The target was the NIPSNAP protein from Micromonospora.

Target sequence: MLKGLPEVVGVQVVGVLDFYDGPLDGLALYEGHEYWFAAVPEWITGAQVSEPRVLVLHEITAEQAARVWGEHRQLTAFAQGEGDREAWARAWDSRTTCDDAPAVGWFYLPPTYVE

Starting nanobody, numbered sequentially along the chain: QVQLQESGGGLVQPGSSLRLSCAASGFNFGGFYMHWVRQAPGKGPEWVSIITESGGLTNYATSVKGRFSISRDNPSKTLYLQMNSLRPEDSAVYYCARDRGLSGYHYDGEGAYDYRGQGTQVTVSS

Folding the sequences together gives this model.
Amino acid sequence: MLKGLPEVVGVQVVGVLDFYDGPLDGLALYEGHEYWFAAVPEWITGAQVSEPRVLVLHEITAEQAARVWGEHRQLTAFAQGEGDREAWARAWDSRTTCDDAPAVGWFYLPPTYVE
Amino acid sequence: QVQLQESGGGLVQPGSSLRLSCAASGFNFGGFYMHWVRQAPGKGPEWVSIITESGGLTNYATSVKGRFSISRDNPSKTLYLQMNSLRPEDSAVYYCARDRGLSGYHYDGEGAYDYRGQGTQVTVSS
């Protein structure tokens, strides 16, 4: 749990970029605005497989959100059969994270999530 | 094309220090967790250390904790491993590696990374 960071509720995950048995990072809606979310690694939280994943919500600009949405479109196109592996690899290799953006709160998601 | 190039290895006496460097190119370096992994002759790869994108959080294998320090400089796209109090059992080829996008969430034996360099040899003479 990050020190001094409040739990927030009402977060809706809307664009998942990285996934392993649930969302790891991407875009969320909170209070009508787009935010970056990122999972806190299990080696920090000590969470067991059955425990809810802890994620941090980061405030981002509209420009950052638009860039992340572009990356999301490219990454998901391959999963949907519309893109090719090289396009996916370019998007992944050049991907932007916003983990350095100001943290505003943390929240739980279930251990399993289908996008 | 993702490229990782390690340097700074050498032959040293027990108790010595070495600093390894890894020059990265072909990807958004600051967007990935990075690892150090080592492999001694006749053994499988051994995970050594991980660092978050910003460098704010790190973790180490128990065998090196307290002696090794991972760091990164994102503007220069360079990963570092400071190795102090070296022991003969630290002798290995050391590889820097890019996290495969699991953000270090699991350290399973099937690998937490998708790319590594060619490695740099560290030999600690007995």

All structures and outcomes here were predicted by computer, and none was measured.

The first mutant carried N28D in CDR1, and what this edit did, basically, was reduce predicted binding. The binder's Asn28 had rested against target Ser94 and hydrogen-bonded to the backbones of Asp93 and Arg95. With aspartate, the complex could not be modelled reliably. Aspartate lacks the amide hydrogen-bond donor and would bring a negative charge near target Asp93, either of which may have hurt.

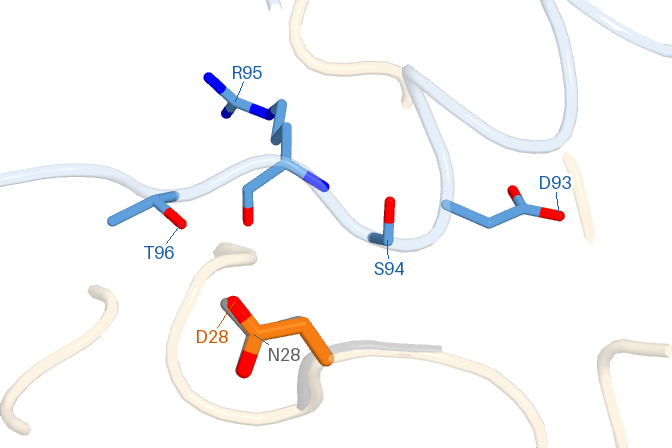
N28D is overlaid on the earlier pose, with the old side chain gray, the new one orange, and target Asp93, Ser94, Arg95 and Thr96 blue. These views use one predicted model apiece and draw its polar contacts as dashes; the text goes by what most predictions agree on, which may be fewer bonds.

With R100H in CDR3, affinity for the target was expected to decrease. The binder's Arg100 had only grazed target Trp92, and the histidine mutant found no dependable placement. So faint a contact did not explain the loss.

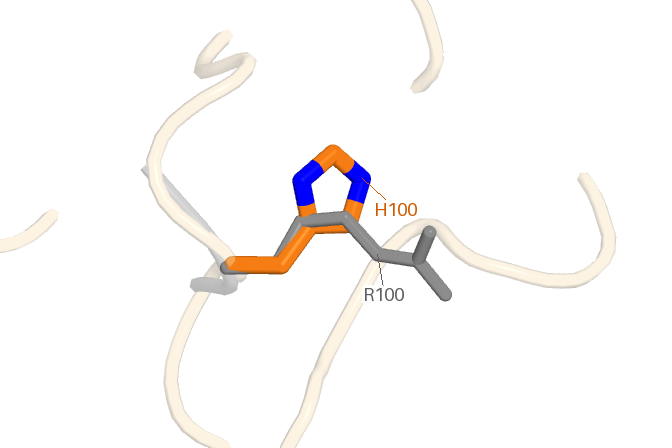
R100H is shown with no target residue near enough to draw.

As for T58W in CDR2 together with Y105N in CDR3, modelled binding suffered. The binder's Thr58 had hardly met target Trp43, but Tyr105 had lain against target Leu24, Pro41, Glu42 and Arg53, hydrogen-bonding to the last. The mutant's placement was uncertain. Losing that broad ring was a plausible cause, although the bulky new tryptophan could also have contributed.

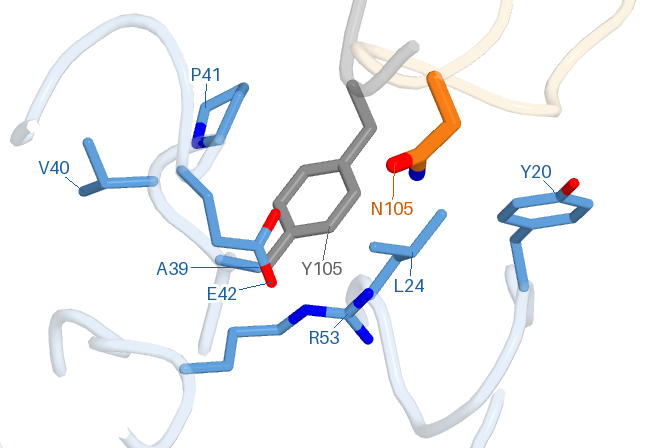
Y105N is shown among target residues including Leu24, Pro41, Glu42 and Arg53.

What Y107F did was leave predicted binding about as it was. Both rings at this CDR3 position leaned on target Trp43, suggesting that the hydroxyl added little here. The edit was not kept.

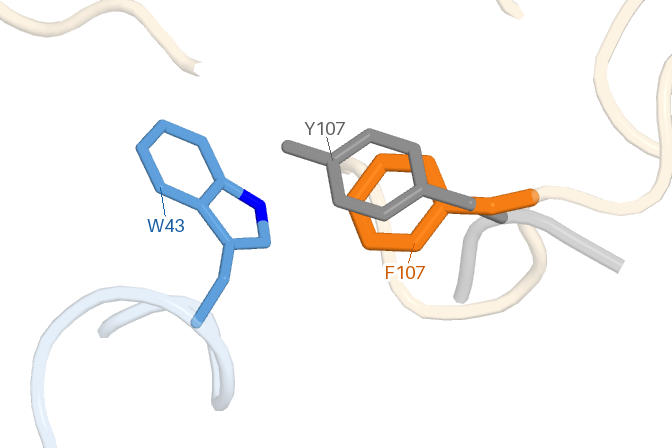
Y107F is shown beside target Trp43.

In the case of F32Y in CDR1, computed affinity fell, and the starting design remained the current lead. The binder's Phe32 had nestled against target Trp92, Asp93 and Arg95, whereas tyrosine gave no trustworthy arrangement. Its hydroxyl may have lacked room or a hydrogen-bonding partner.

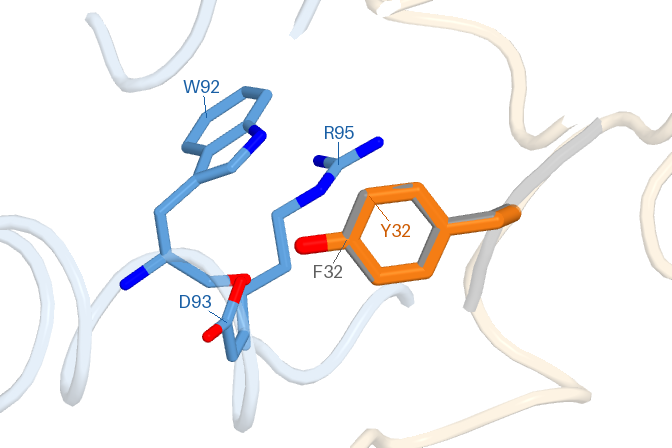
F32Y is overlaid on the earlier pose beside target Trp92, Asp93 and Arg95.

On the matter of L102G and S103G in CDR3, predicted binding improved, and this mutant became the current lead. The binder's Leu102 had rested on target Tyr20, while Gly102 instead made a backbone hydrogen bond to target Asp18. Position 103 stayed marginal, brushing target Asp18 and Leu24 in place of Asp18 and Pro41. Glycine permits backbone shapes that other residues resist, so the pair may have let the loop settle toward Asp18.

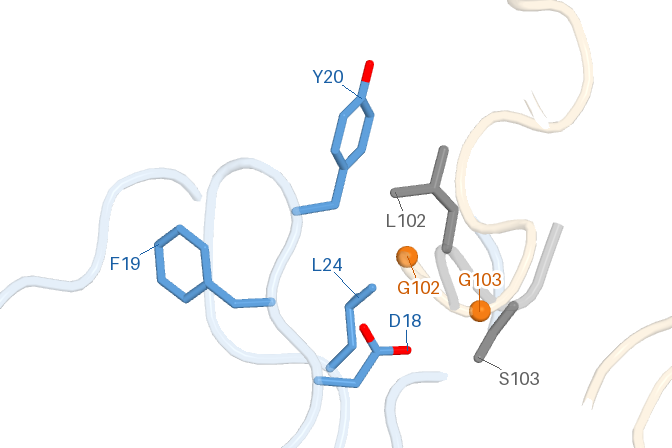
L102G and S103G are shown with target Asp18, Phe19, Tyr20 and Leu24.

F32Y was then tried on the current lead, and what it did was cut predicted binding sharply. Again, phenylalanine's contacts with target Trp92, Asp93 and Arg95 gave way to an uncertain placement. A loss in two backgrounds strengthened the inference that this site had little tolerance for the hydroxyl.

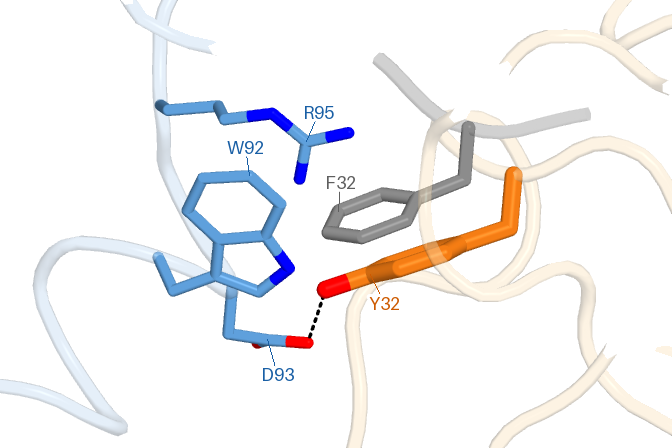
F32Y is shown with target Trp92, Asp93 and Arg95.

With G103Y and G104Y in CDR3, affinity was expected to drop steeply. The binder's Gly103 had only skimmed target Asp18 and Leu24, while the Gly104 backbone had hydrogen-bonded to target Trp43. No convincing complex emerged for the mutant. Two large rings probably crowded or reshaped the loop, but their effects could not be separated.

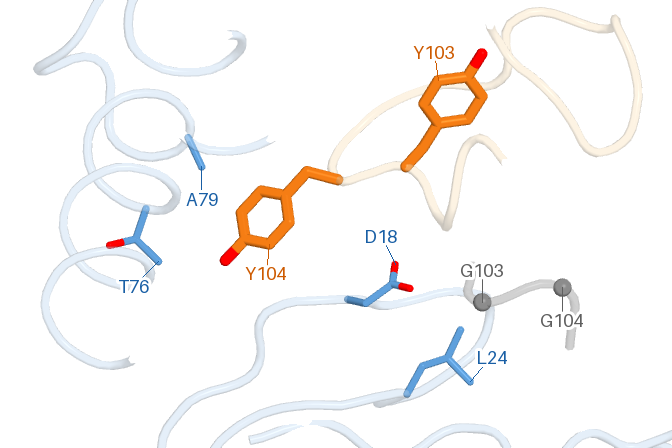
G103Y and G104Y are overlaid on the earlier pose with target Asp18, Leu24, Thr76 and Ala79.

As for H106R in CDR3, modelled binding was essentially unaffected, and the edit was set aside. In the current lead, His106 touched target Tyr20 and Glu42 and hydrogen-bonded to the latter. Arginine kept both neighbours, reached target Val49, and formed salt bridges with Asp21 and Glu42. It also approached the target's positive Arg53, and that repulsion may have cancelled the gain.

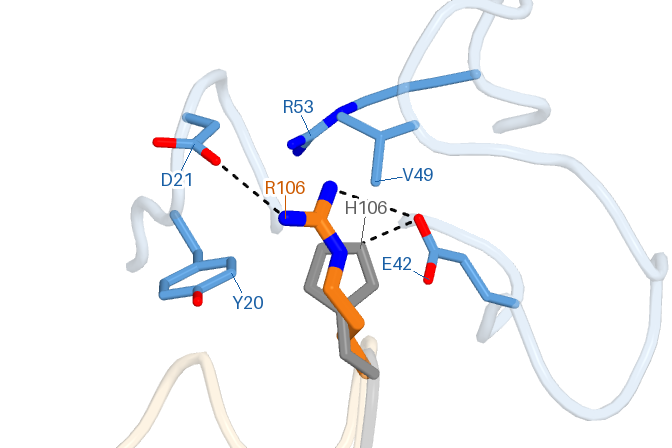
H106R is shown with target Tyr20, Asp21, Glu42, Val49 and Arg53.

What Y33F in CDR1 and Y105R in CDR3 did together was leave predicted binding roughly level, so neither was kept. The binder's Phe33 retained tyrosine's contact with target Pro41 and added Trp43. Tyr105 had covered target Leu24, Ala39 through Glu42, and Arg53, with a backbone hydrogen bond to Glu42. Arg105 instead met target Tyr20 and formed a salt bridge with Glu42, close to the like charge of Arg53. Binder His106 also gained a hydrogen bond to target Tyr20. The new interactions seemed to balance the lost packing.

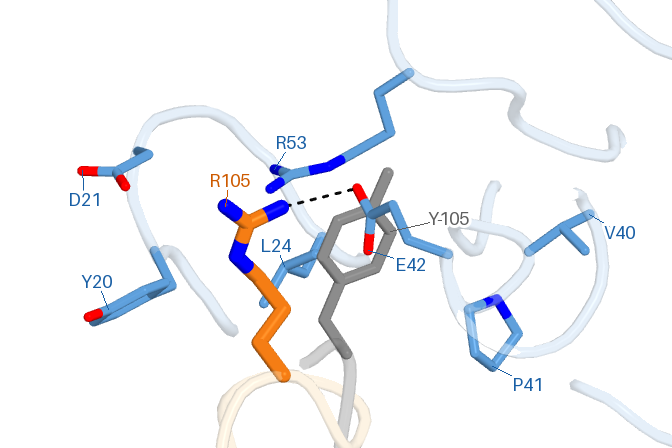
Y105R is shown among target residues including Tyr20, Leu24, Glu42 and Arg53.

In the case of R98K in CDR3, computed affinity increased, and the mutant became the current lead. Lysine preserved arginine's salt bridge with target Asp93 and also packed against that residue. Elsewhere, binder Leu57 met target Pro41, and the backbones of binder Thr58 and Arg100 hydrogen-bonded to target Trp43 and Trp92, respectively. Binder Gly31, Phe32 and Glu53 lost interactions with target Arg95. The smaller charged group may have allowed a better overall seating.

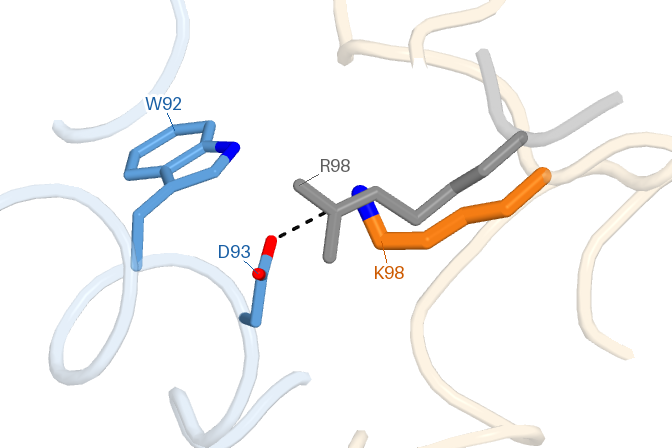
R98K is shown beside target Trp92 and Asp93.

When it came to F27M in CDR1 with Y107F in CDR3, predicted binding suffered badly. The binder's Met27 touched target Asp93 as phenylalanine had, but Phe107 lost steady contact with target Trp43. Binder Leu57 left target Pro41, and backbone hydrogen bonds from binder Thr58 and Gly104 to target Trp43 and Glu42 disappeared. Y107F alone had been neutral, which cast suspicion on F27M, although the combination or the changed background could also have been responsible.

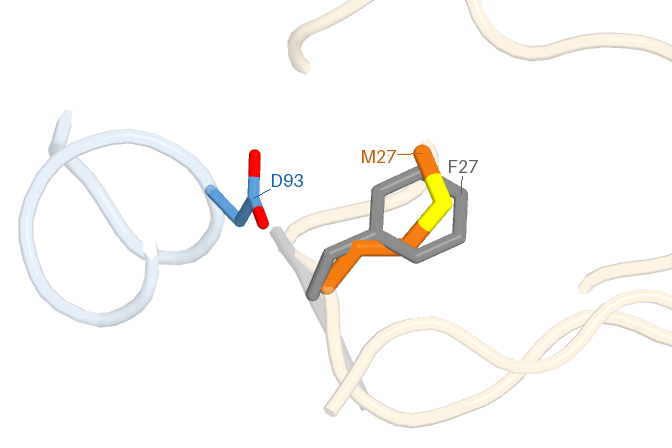
F27M is shown beside target Asp93.

What R100M did, basically, was reduce modelled binding by a wide margin. This CDR3 position kept its backbone hydrogen bond to target Trp92, but contacts shifted elsewhere. Binder Leu57 moved from target Pro41 to Trp43, Lys98 stopped packing against target Asp93, and binder Thr58 lost a backbone hydrogen bond while Gly104 and Tyr105 each gained one. These exchanges did not clearly explain the drop. Since histidine had also fared worse, arginine's positive charge may have suited this acidic target at a distance.

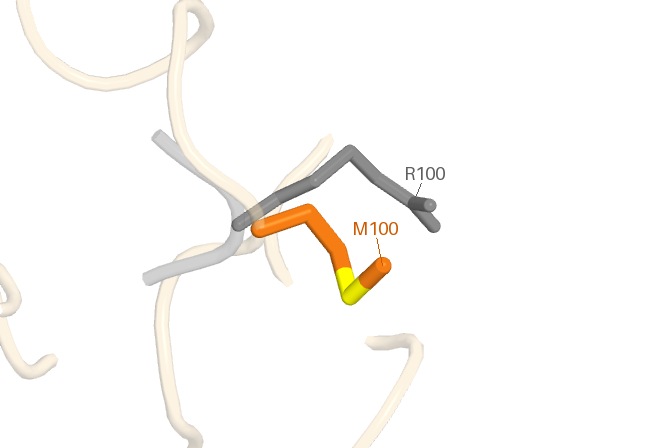
R100M is shown with no target residue within drawing range.

With E53R in CDR2, affinity was predicted to increase, and this mutant became the current lead. The binder's Glu53 had pressed against target Asp99, placing two negative charges together. Arginine formed salt bridges with target Asp25 and Asp99 and lay along Thr97 and Asp99. Binder Leu57 shifted from target Pro41 to Trp43, while Thr58 and Tyr105 lost hydrogen bonds to target Trp43 and Val40. Turning repulsion into attraction apparently outweighed both those losses and the nearby positive charge of target Arg95.

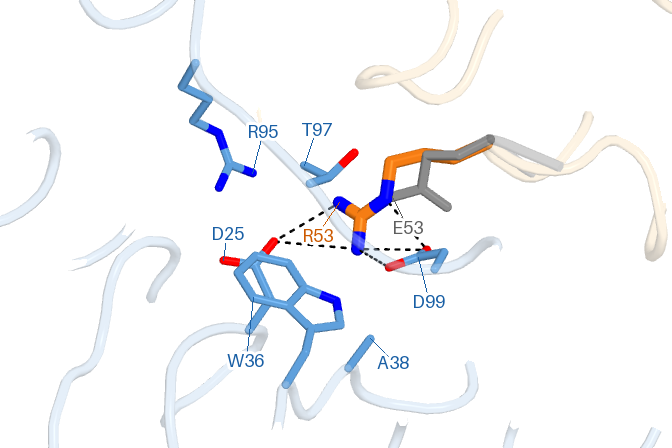
E53R is shown among target residues including Asp25, Arg95, Thr97 and Asp99.

On the matter of F32V in CDR1, computed binding suffered greatly. The binder's Phe32 had lain against target Trp92 and Asp93, whereas valine made no lasting contact, and binder Arg100 lost its backbone hydrogen bond to Trp92. Taken with the tyrosine mutants, this suggested a site that favored the reach of a ring without an added hydroxyl.

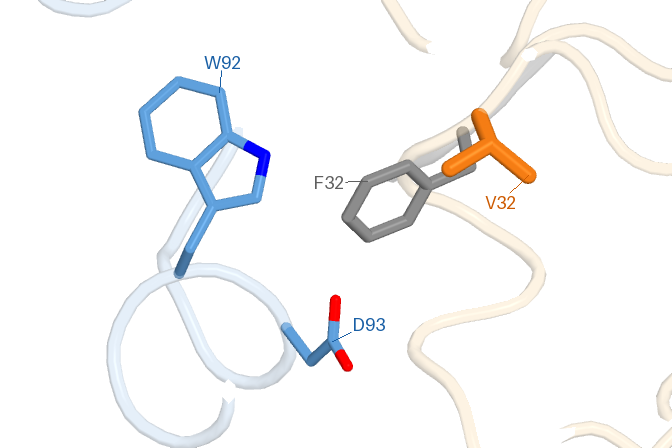
F32V is shown beside target Trp92 and Asp93.

What N59I in CDR2 and G102T in CDR3 did was weaken predicted binding severely. The binder's Asn59 had rested on target Trp43, and the Gly102 backbone had hydrogen-bonded to target Asp18. The mutant could not be placed with confidence. Branched threonine may have resisted the loop shape that glycine allowed, but neither edit was tested alone.

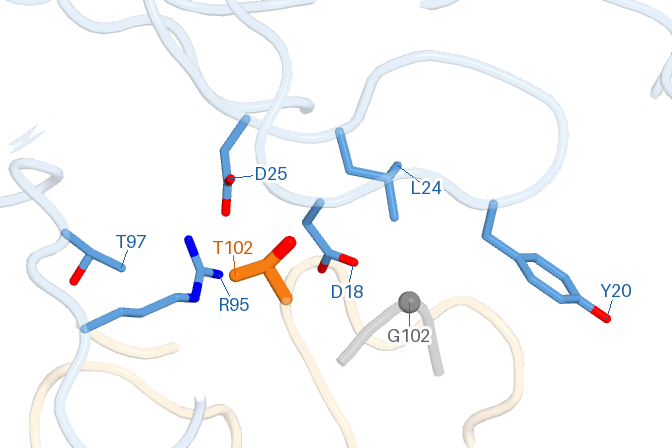
G102T is overlaid on the earlier pose near target residues including Asp18, Tyr20, Leu24 and Asp25.

The best design overall carried E53R, R98K, L102G and S103G. Its predicted binding was far better than that of the start, and its interface was modelled with moderate confidence.

Final sequence: QVQLQESGGGLVQPGSSLRLSCAASGFNFGGFYMHWVRQAPGKGPEWVSIITRSGGLTNYATSVKGRFSISRDNPSKTLYLQMNSLRPEDSAVYYCAKDRGGGGYHYDGEGAYDYRGQGTQVTVSS

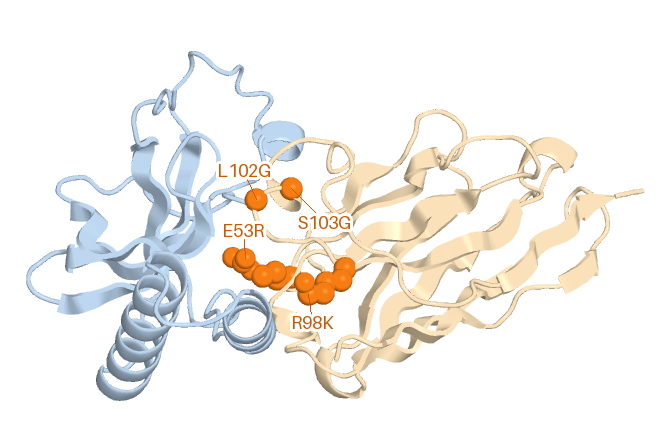
The whole final complex is shown with the target pale blue, the binder pale orange, and side chains that differ from the start as orange spheres.

Overall, the predictions favored positive side chains facing the target's aspartates: arginine at binder position 53 for Asp25 and Asp99, and lysine at 98 for Asp93. They also favored keeping Arg100, despite its sparse contacts. Added charge was not always useful, since arginine at binder position 106, or at 105 alongside Y33F, approached target Arg53 and brought no net gain.

Along target Trp92 to Arg95, the preferred binder offered an amide at Asn28 and plain aromatic rings at Phe32 and, less certainly, Phe27. It surrounded target Trp43 with Tyr33, Ile50, Thr52, Leu57, Asn59 and Tyr107, a largely aromatic and aliphatic set. Binder Tyr105 covered target Leu24, Glu42 and Arg53, and His106 met target Tyr20. Glycines were favored at binder positions 102 to 104, where the backbone reached target Asp18.

The predictions argued against acidic residues at binder positions 28 and 53, tyrosine or valine at 32, and histidine or methionine at 100. On the weaker evidence of paired edits, they also argued against bulk in the glycine stretch and a small polar residue at 105.